Student: The target is a J517_1871 family lipoprotein from Acinetobacter baumannii, and the binder is a nanobody.

The target sequence is: TTTDLSGFWTGNNGPYGVTYSFNKDGTGLMCSSWNGKDSLEKLKIHGDEIILQSGLKQTIKSKTETKLELNVKYYGGGSYQYSPDPKLINASPYCEKALRN

The starting design is: QVQLVESGGSLVQPGGSLRLSCAASGRTFSIYAVGWFRQAPGKEREFVAAILLSGGYTNYADSAKGRFTLSRDNTKNTVYLQMNSLKPDDTAVYYCAAREGSLFGYRSETYDYWGQGTQVTVSS

Backbone model:
């Protein structure tokens, strides 16, 4: 379920604007931004898990051509949805800049 | 459809404060986010701040952070932008904008409805 994710995906994680960049080789980046609290973190996809550089894990619950749903279990857990954003028009200014490089 | 009406723009001295209002009417139940943008003469319209209506979360441009505060009054379908410590660089027409869907945006082209704007001038 990993190789079809390549590209940019944007959604909201609570107050954070979050954009993922997935490479075809299963590596990528997770960028999040809220009021100057910005982060960019490397990730790897293994099976249905996204493993962040910090060691935190996110589960891919579903993926279609228009929607990516992730489940996270930390901070009380939750399910978050993301949509393709190939031109980064929904990304935060920080993430648009960070991910275009 | 949704109509947005801004008010509260005026002339103010540097260091002063001003409160802008954005009153929404129409089919407001579909609105996910309300944002403020501004456009100074000769510049492109830029993002100032936005609030997510379902959670009340706010997001601010760097130029506004620490000086501007968004709030809302759901009983009046109104969003307020409290602007403190105003500087000449804040001089602009301020626009209220609203977006349907499930994302807020930082770019003006992602917003669906716009008000006519209210002029804010910061000058001695």
């Amino acid at each position: 379920t990993t190789t079809d994710l390549s590209g940019f995906w944007t959604g909201n994680n609570g107050p954070y604007g979050v954009t993922y960049s997935f490479n075809k080789d299963g590596t990528g980046l997770m960028c999040s931004s809220w009021n100057g609290k910005d982060s960019l973190e490397k990730l790897k996809i293994h099976g249905d898990e996204i493993i962040l550089q910090s060691g935190l894990k996110q589960t891919i619950k579903s993926k279609t051509e228009t929607k990516l749903e992730l489940n996270v279990k930390y901070y009380g857990g939750g399910s978050y949805q993301y949509s393709p954003d190939p031109k980064l028009i929904n990304a935060s200014p920080y993430c648009e800049k960070a991910l275009r490089n | 459809q949704v109509q947005l009406v801004e008010s509260g723009g005026s002339l103010v001295q540097p260091g002063g404060s001003l409160r802008l209002s954005c009153a929404a009417s129409g089919r407001t139940f579909s609105i996910y986010a309300v944002g403020w943008f501004r456009q100074a003469p000769g510049k492109e319209r830029e993002f100032v701040a936005a609030i997510l209506l379902s959670g009340g979360y706010t997001n601010y441009a760097d130029s506004a952070k620490g000086r501007f505060t968004l709030s809302r009054d759901n009983t009046k379908n109104t969003v307020y932008l409290q602007m403190n410590s105003l500087k000449p660089d804040d001089t602009a027409v301020y626009y209220c904008a609203a977006r349907e869907g499930s994302l807020f945006g930082y770019r003006s082209e992602t917003y669906d409805y716009w008000g006519q704007g209210t002029q804010v001038t910061v000058s001695s």

How does the nanobody sit on the target?

Tutor: Numbering each chain sequentially, without an antibody scheme, CDR2's Y57 rests on target G14 and P15. The binder's T58 backbone hydrogen-bonds to target W34 and N35, and framework residues Y60 and K65 also reach that asparagine. In CDR3, R99 hydrogen-bonds to target N90, L103 lies against target G11 and N90, and Y106 covers target A91, S92 and P93. Binder R107 and T110 meet target I89, and R107 also forms a salt bridge with target E96, near the target's positive R100.

These structures and every change in binding we discuss are computed predictions, unconfirmed by measurement. Each mutant is compared with its parent, the best design so far.

Student: What do S102N and T110V, both in CDR3, do?

Tutor: They are predicted to improve binding, so this mutant becomes the parent. Position 102 only grazes target N12 either way, while L103 gains contact with target T10. Valine keeps threonine's contact with target I89 but replaces a hydroxyl with a methyl, which may suit that hydrophobic neighbour. Neither mutation can be credited alone.

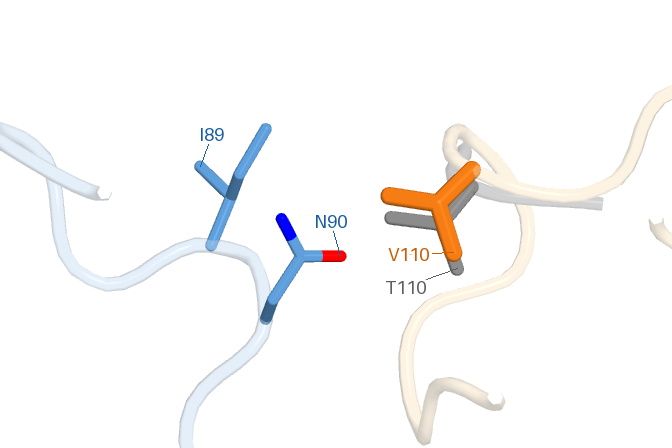
T110V beside target I89 and N90, with the old side chain gray, the new one orange and target residues blue. The close-ups each come from a single predicted structure, whose polar contacts are dashed; a bond that most other predictions lack is treated as absent in the text.

Student: What about L52H in CDR2 with N102H?

Tutor: That pair is predicted to impair binding, and the parent stays. Both histidines merely skim target N12, and position 52 loses a faint contact with target G14. The rings may fit this edge poorly, but such small contact changes explain little.

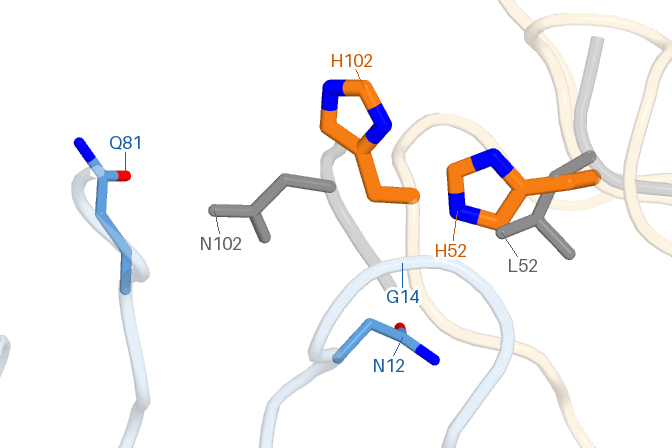
N102H and L52H with target N12, G14 and Q81.

Student: And Y32K in CDR1 with G55E in CDR2?

Tutor: Binding is predicted to improve, and both mutations are carried forward. They add a positive and a negative side chain, but neither position holds a contact with the target before or after, so the contacts don't explain the gain.

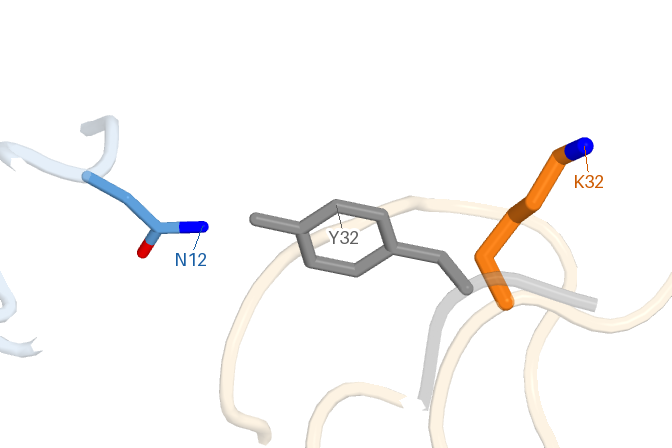
Y32K with target N12.

Student: How does V34M in CDR1 fare with S54I in CDR2?

Tutor: Predicted binding is about the same, so neither is kept. Both side chains grow, yet neither engages the target in its old or new form, which fits the neutral result.

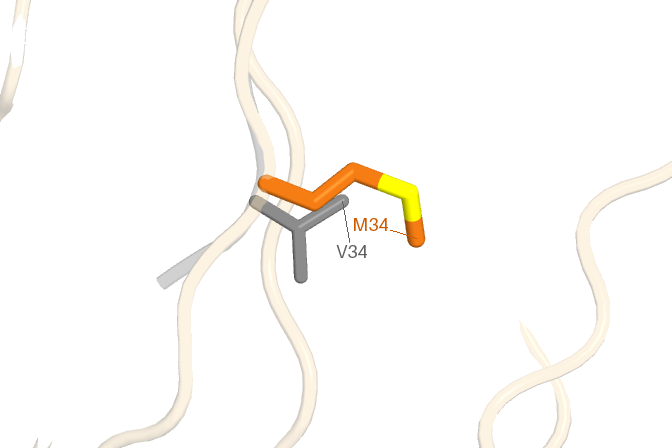
The binder's V34M, with no target residue near enough to show.

Student: Suppose S54I is paired with G101K in CDR3?

Tutor: This is predicted to leave binding essentially unchanged, and the parent stands. I54 still has no lasting partner on the target. The lysine just reaches target N90, where glycine made no consistent contact, but that touch seems to add little.

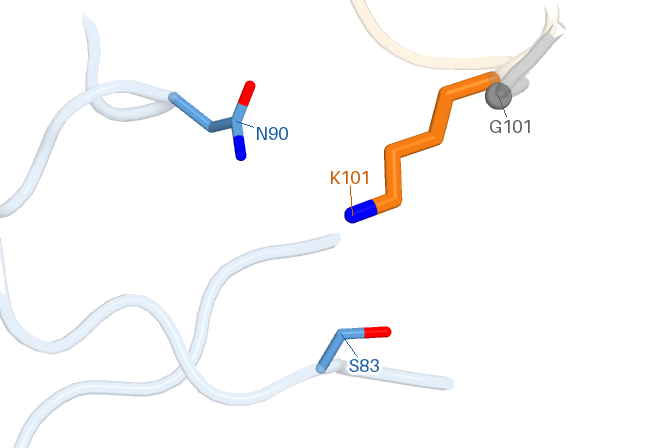
G101K with target S83 and N90.

Student: What happens with R99H, L103D and V110F in CDR3?

Tutor: They are predicted to impair binding severely, and the nanobody can no longer be placed reliably. In the parent, R99 hydrogen-bonds to target N90, L103 covers target T10, G11 and N90, and V110 meets target I89. Histidine may be too short, aspartate costly to bury, or phenylalanine too bulky; their effects can't be separated.

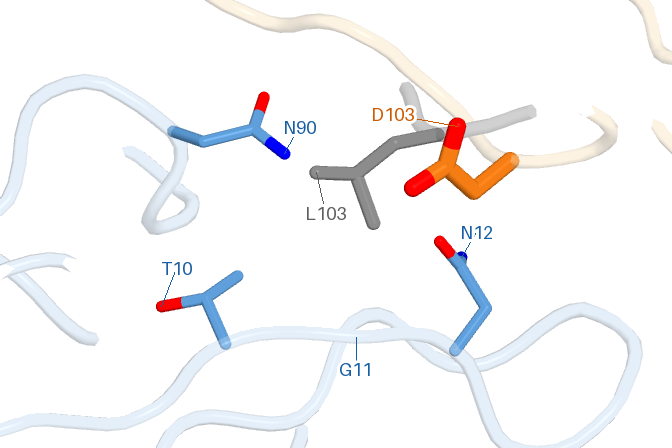
L103D with target T10, G11, N12 and N90.

Student: And L103V, Y106R and R107H, in the same loop?

Tutor: These are also predicted to impair binding greatly, leaving no trustworthy bound arrangement. Valine shortens the side chain lying on target G11 and N90, arginine replaces the ring over target A91 to P93, and histidine is unlikely to keep the salt bridge to target E96. Any of these could contribute.

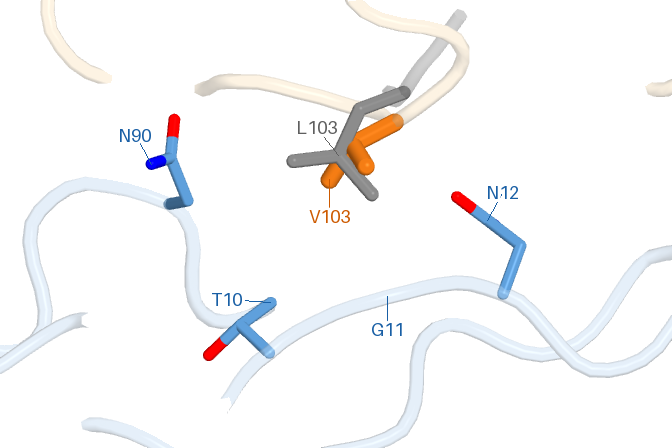
L103V with target T10, G11, N12 and N90.

Student: What does A33S in CDR1 do alongside S54I?

Tutor: The prediction is for little change in binding, so the parent is retained. Neither position has a steady hold on the target before or after. L103 loses its contact with target T10, which suggests that contact is dispensable.

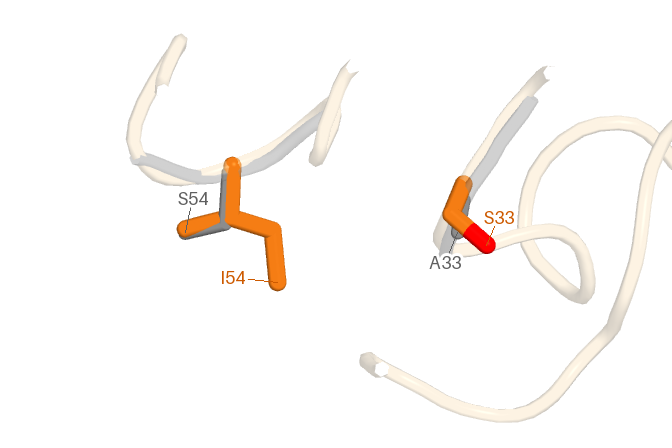
The binder's A33S and S54I, with no target residue close enough to draw.

Student: How about T58F in CDR2 with N102D and F104V in CDR3?

Tutor: The combination is predicted to impair binding. Position 58 keeps its backbone hydrogen bond to target W34 and adds target N35. Position 102 keeps the backbone bond to target N12 that this parent has. However, V104 gives up phenylalanine's light contacts with target N12 and P15. Elsewhere, N59 loses its hydrogen bond to the target N35 backbone, L103 leaves target T10 and Y106 leaves target A91, suggesting a general loosening.

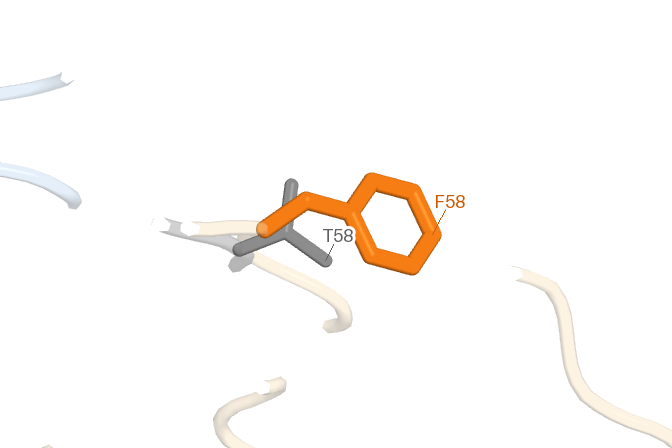
The binder's T58F, with no target residue near enough to show.

Student: What if R99Y and V110Y put two tyrosines into CDR3?

Tutor: They are predicted to impair binding sharply, with no dependable placement on the target. Arginine's hydrogen bond to target N90 and valine's contact with target I89 involve adjacent residues of one loop. Two rigid rings may crowd that spot, or tyrosine may fail to reproduce arginine's bond.

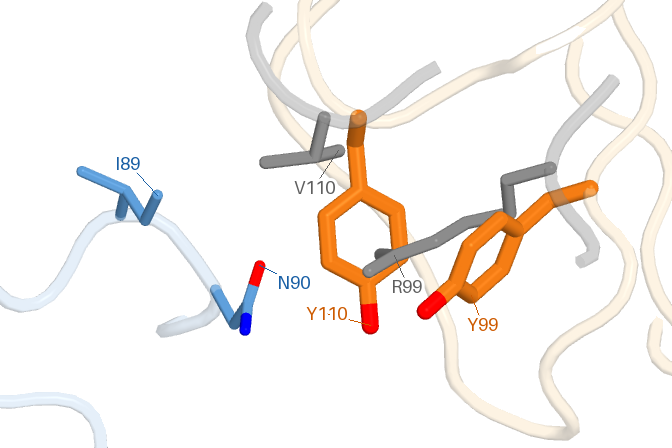
V110Y and R99Y with target I89 and N90.

Student: What is the result of L52Y, R99M and L103Q?

Tutor: Predicted binding is greatly impaired, and the bound position becomes uncertain. Methionine cannot donate the hydrogen bond that R99 makes to target N90. Glutamine brings a polar amide where leucine lies on target T10, G11 and N90, and tyrosine adds bulk beside target N12. Each is a plausible cost.

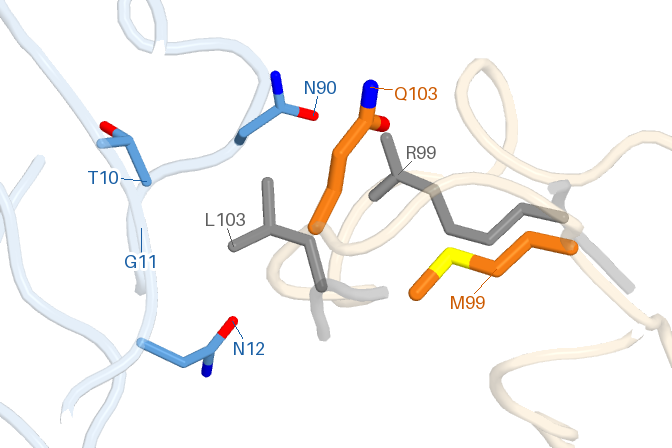
L103Q and R99M with target T10, G11, N12 and N90.

Student: And Y57E, T58F and V110L?

Tutor: Together they are predicted to impair binding heavily, with no reliable complex to inspect. The parent's Y57 lies on target G14 and P15, and glycine and proline offer good surfaces for a flat ring. Charged glutamate is probably a poor substitute, although the larger side chains at 58, by target W34, and 110, by target I89, may share the blame.

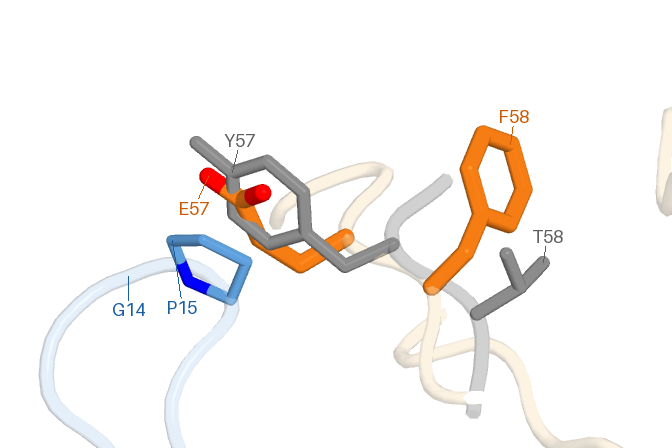
Y57E and T58F with target G14 and P15.

Student: What about N59D in CDR2 with F104L?

Tutor: This pair is predicted to impair binding. Aspartate lacks asparagine's side-chain hydrogen-bond donor, and it rests against target W34 instead of bonding to the target N35 backbone. Binder Y60 and K65 lose hold of that asparagine too. L104 no longer brushes target N12 or P15, and N102 loses its backbone bond to target N12, so either mutation could matter.

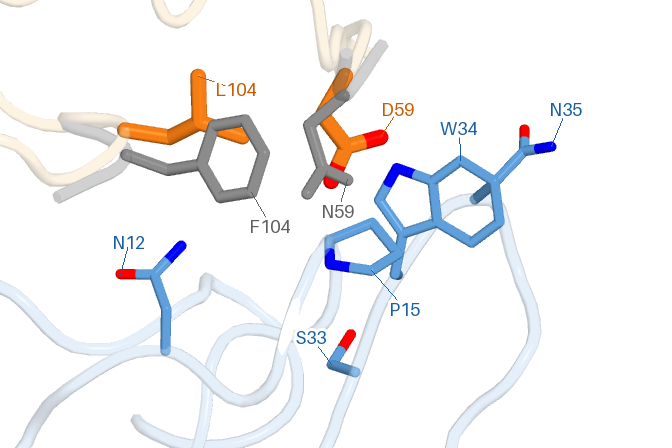
N59D and F104L with target N12, P15, S33, W34 and N35.

Student: What does L52D do with N102S, which restores the starting serine?

Tutor: The two are predicted to impair binding. Both positions lose touch with target N12, including the backbone bond from 102. N59 loses its bond to target N35, and L103 trades target N90 for target N12. F104 settles onto target P15, but that apparently doesn't compensate.

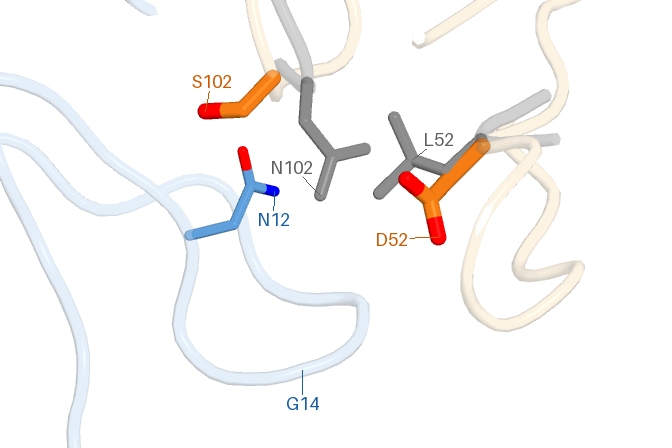
N102S and L52D with target N12 and G14.

Student: How do Y57F, N59F and L103P fare?

Tutor: They are predicted to impair binding severely, although much of the packing survives. F57 still covers target G14 and P15, and P103 still meets target T10, G11 and N90. F59 exchanges the hydrogen bond to target N35 for contact with target P15 and W34. N102 loses its bond to target N12, and Y106 leaves target A91. Lost hydrogen bonds and proline's constraint on the loop may be responsible.

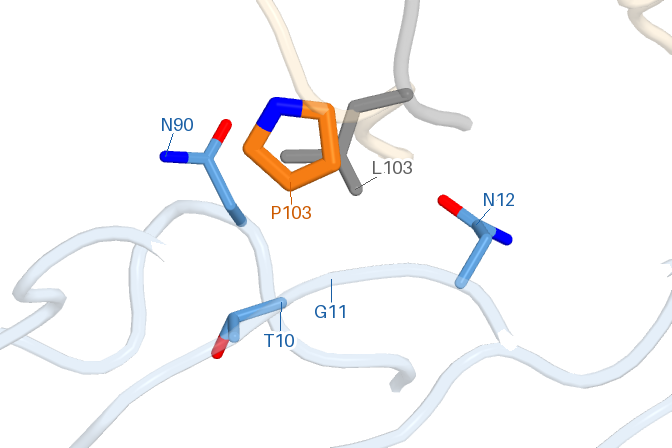
L103P with target T10, G11, N12 and N90.

Student: What happens when A33S, V34M and G101K come together?

Tutor: They are predicted to improve binding, and this mutant becomes the parent. None of these positions contacts the target consistently before or after, so the contacts offer no explanation. Each mutation was roughly neutral alongside S54I. Small effects on loop shape might add up, or S54I might have masked a benefit.

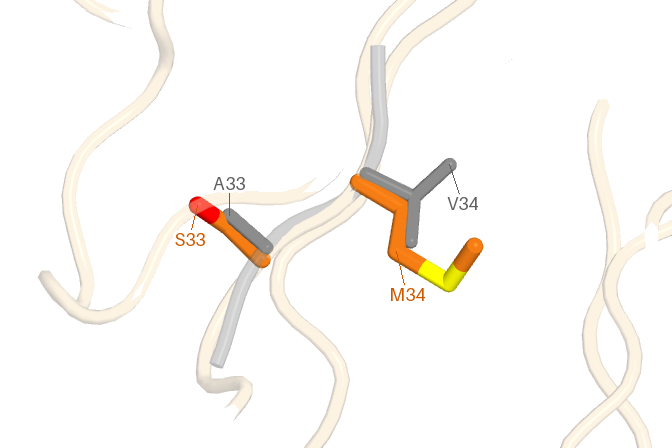
The binder's A33S and V34M, with no target residue close enough to draw.

Student: What do Y57Q and L103T do to that parent?

Tutor: They are predicted to impair binding greatly, and the mutant has no convincing bound position. The ring on target G14 and P15 and the leucine on target G11 and N90 both give way to smaller, more polar side chains. That probably removes nonpolar packing from CDR2 and CDR3 at once.

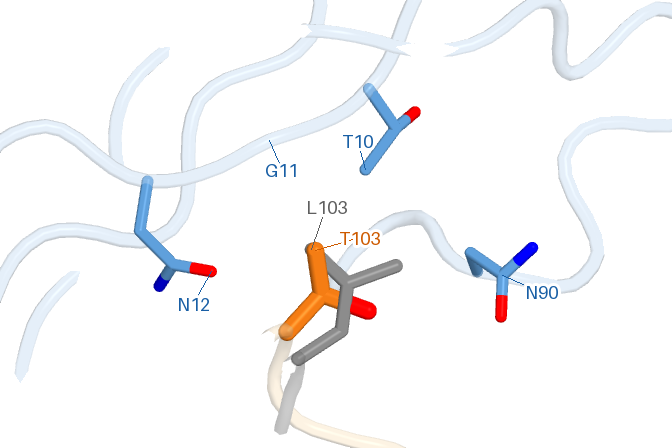
L103T with target T10, G11, N12 and N90.

Student: And Y57L with R107K?

Tutor: These mutations are predicted to impair binding. Leucine keeps contact with target G14 but loses target P15. Lysine preserves the salt bridge to target E96, still near target R100, but no longer lies against target I89. N59 gains a bond to the target P15 backbone, while T58 loses its bond to target N35. Keeping hydrophobicity and charge appears insufficient without the original shapes.

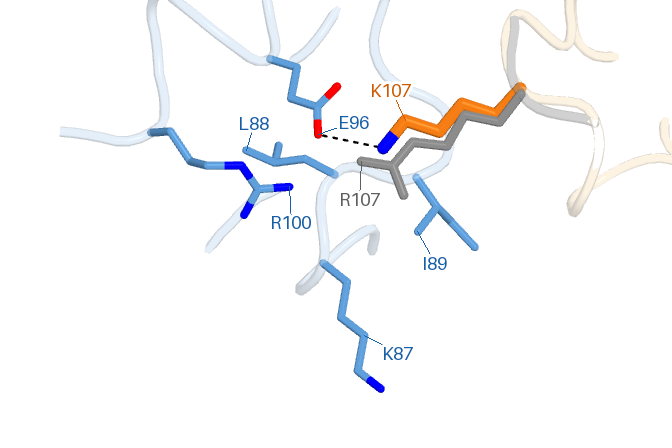
R107K with target K87, L88, I89, E96 and R100.

Student: What about Y106L with R107V?

Tutor: Binding is predicted to be severely impaired, with no secure placement, so the parent stays. Leucine lacks the broad ring that covers target A91, S92 and P93. Valine cannot form the salt bridge to target E96 and may be too short to reach target I89.

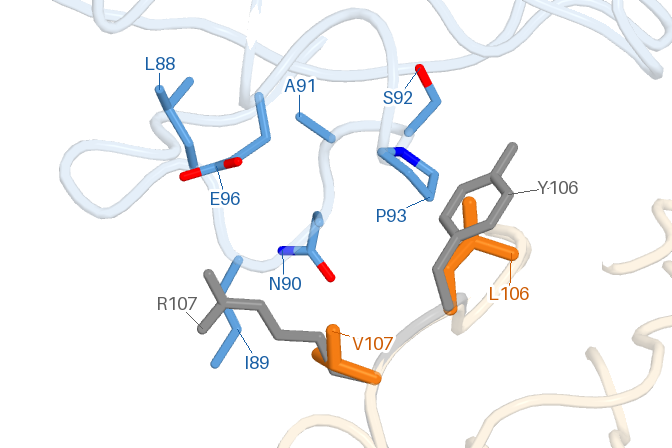
Y106L and R107V with target L88, I89, N90, A91, S92, P93 and E96.

Student: Which design is best overall?

Tutor: The one carrying Y32K, A33S, V34M, G55E, G101K, S102N and T110V. It is predicted to bind far better than the start, with moderate confidence in its modelled interface. It retains the starting contacts and adds hydrogen bonds from N59 and K65 to the target N35 backbone, and from the N102 backbone to target N12.

Its sequence is: QVQLVESGGSLVQPGGSLRLSCAASGRTFSIKSMGWFRQAPGKEREFVAAILLSEGYTNYADSAKGRFTLSRDNTKNTVYLQMNSLKPDDTAVYYCAAREKNLFGYRSEVYDYWGQGTQVTVSS

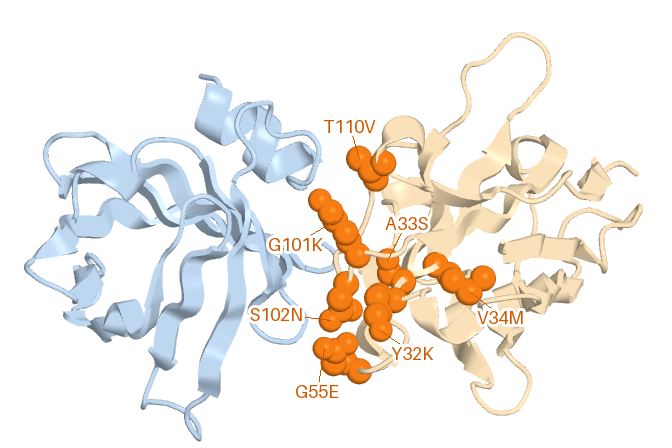
The whole final complex, with the target pale blue, the binder pale orange and side chains that differ from the start as orange spheres.

Student: So what does this target want from a binder?

Tutor: Since the mutations came in groups, preferences at single positions are inferences. In CDR2, the predictions favor tyrosine at 57 over target G14 and P15, and a hydrogen-bond donor, asparagine, at 59. That residue joins K65 and the backbones of 58 and 60 in holding target N35.

In CDR3, they favor arginine at 99 for target N90, asparagine at 102 beside target N12, and nonpolar leucine at 103 on target G11 and N90. They also favor keeping phenylalanine at 104, tyrosine's ring at 106 over target A91 to P93, arginine at 107 to reach both target I89 and E96, and compact valine at 110 against target I89.

The combinations to avoid put polar side chains or proline at 103, remove the rings at 57 or 106, replace the arginines at 99 or 107, or enlarge 110. The predictions favor preserving that core and varying its surroundings, such as binder positions 32 to 34, 55 and 101, where predicted binding can improve without steady target contact.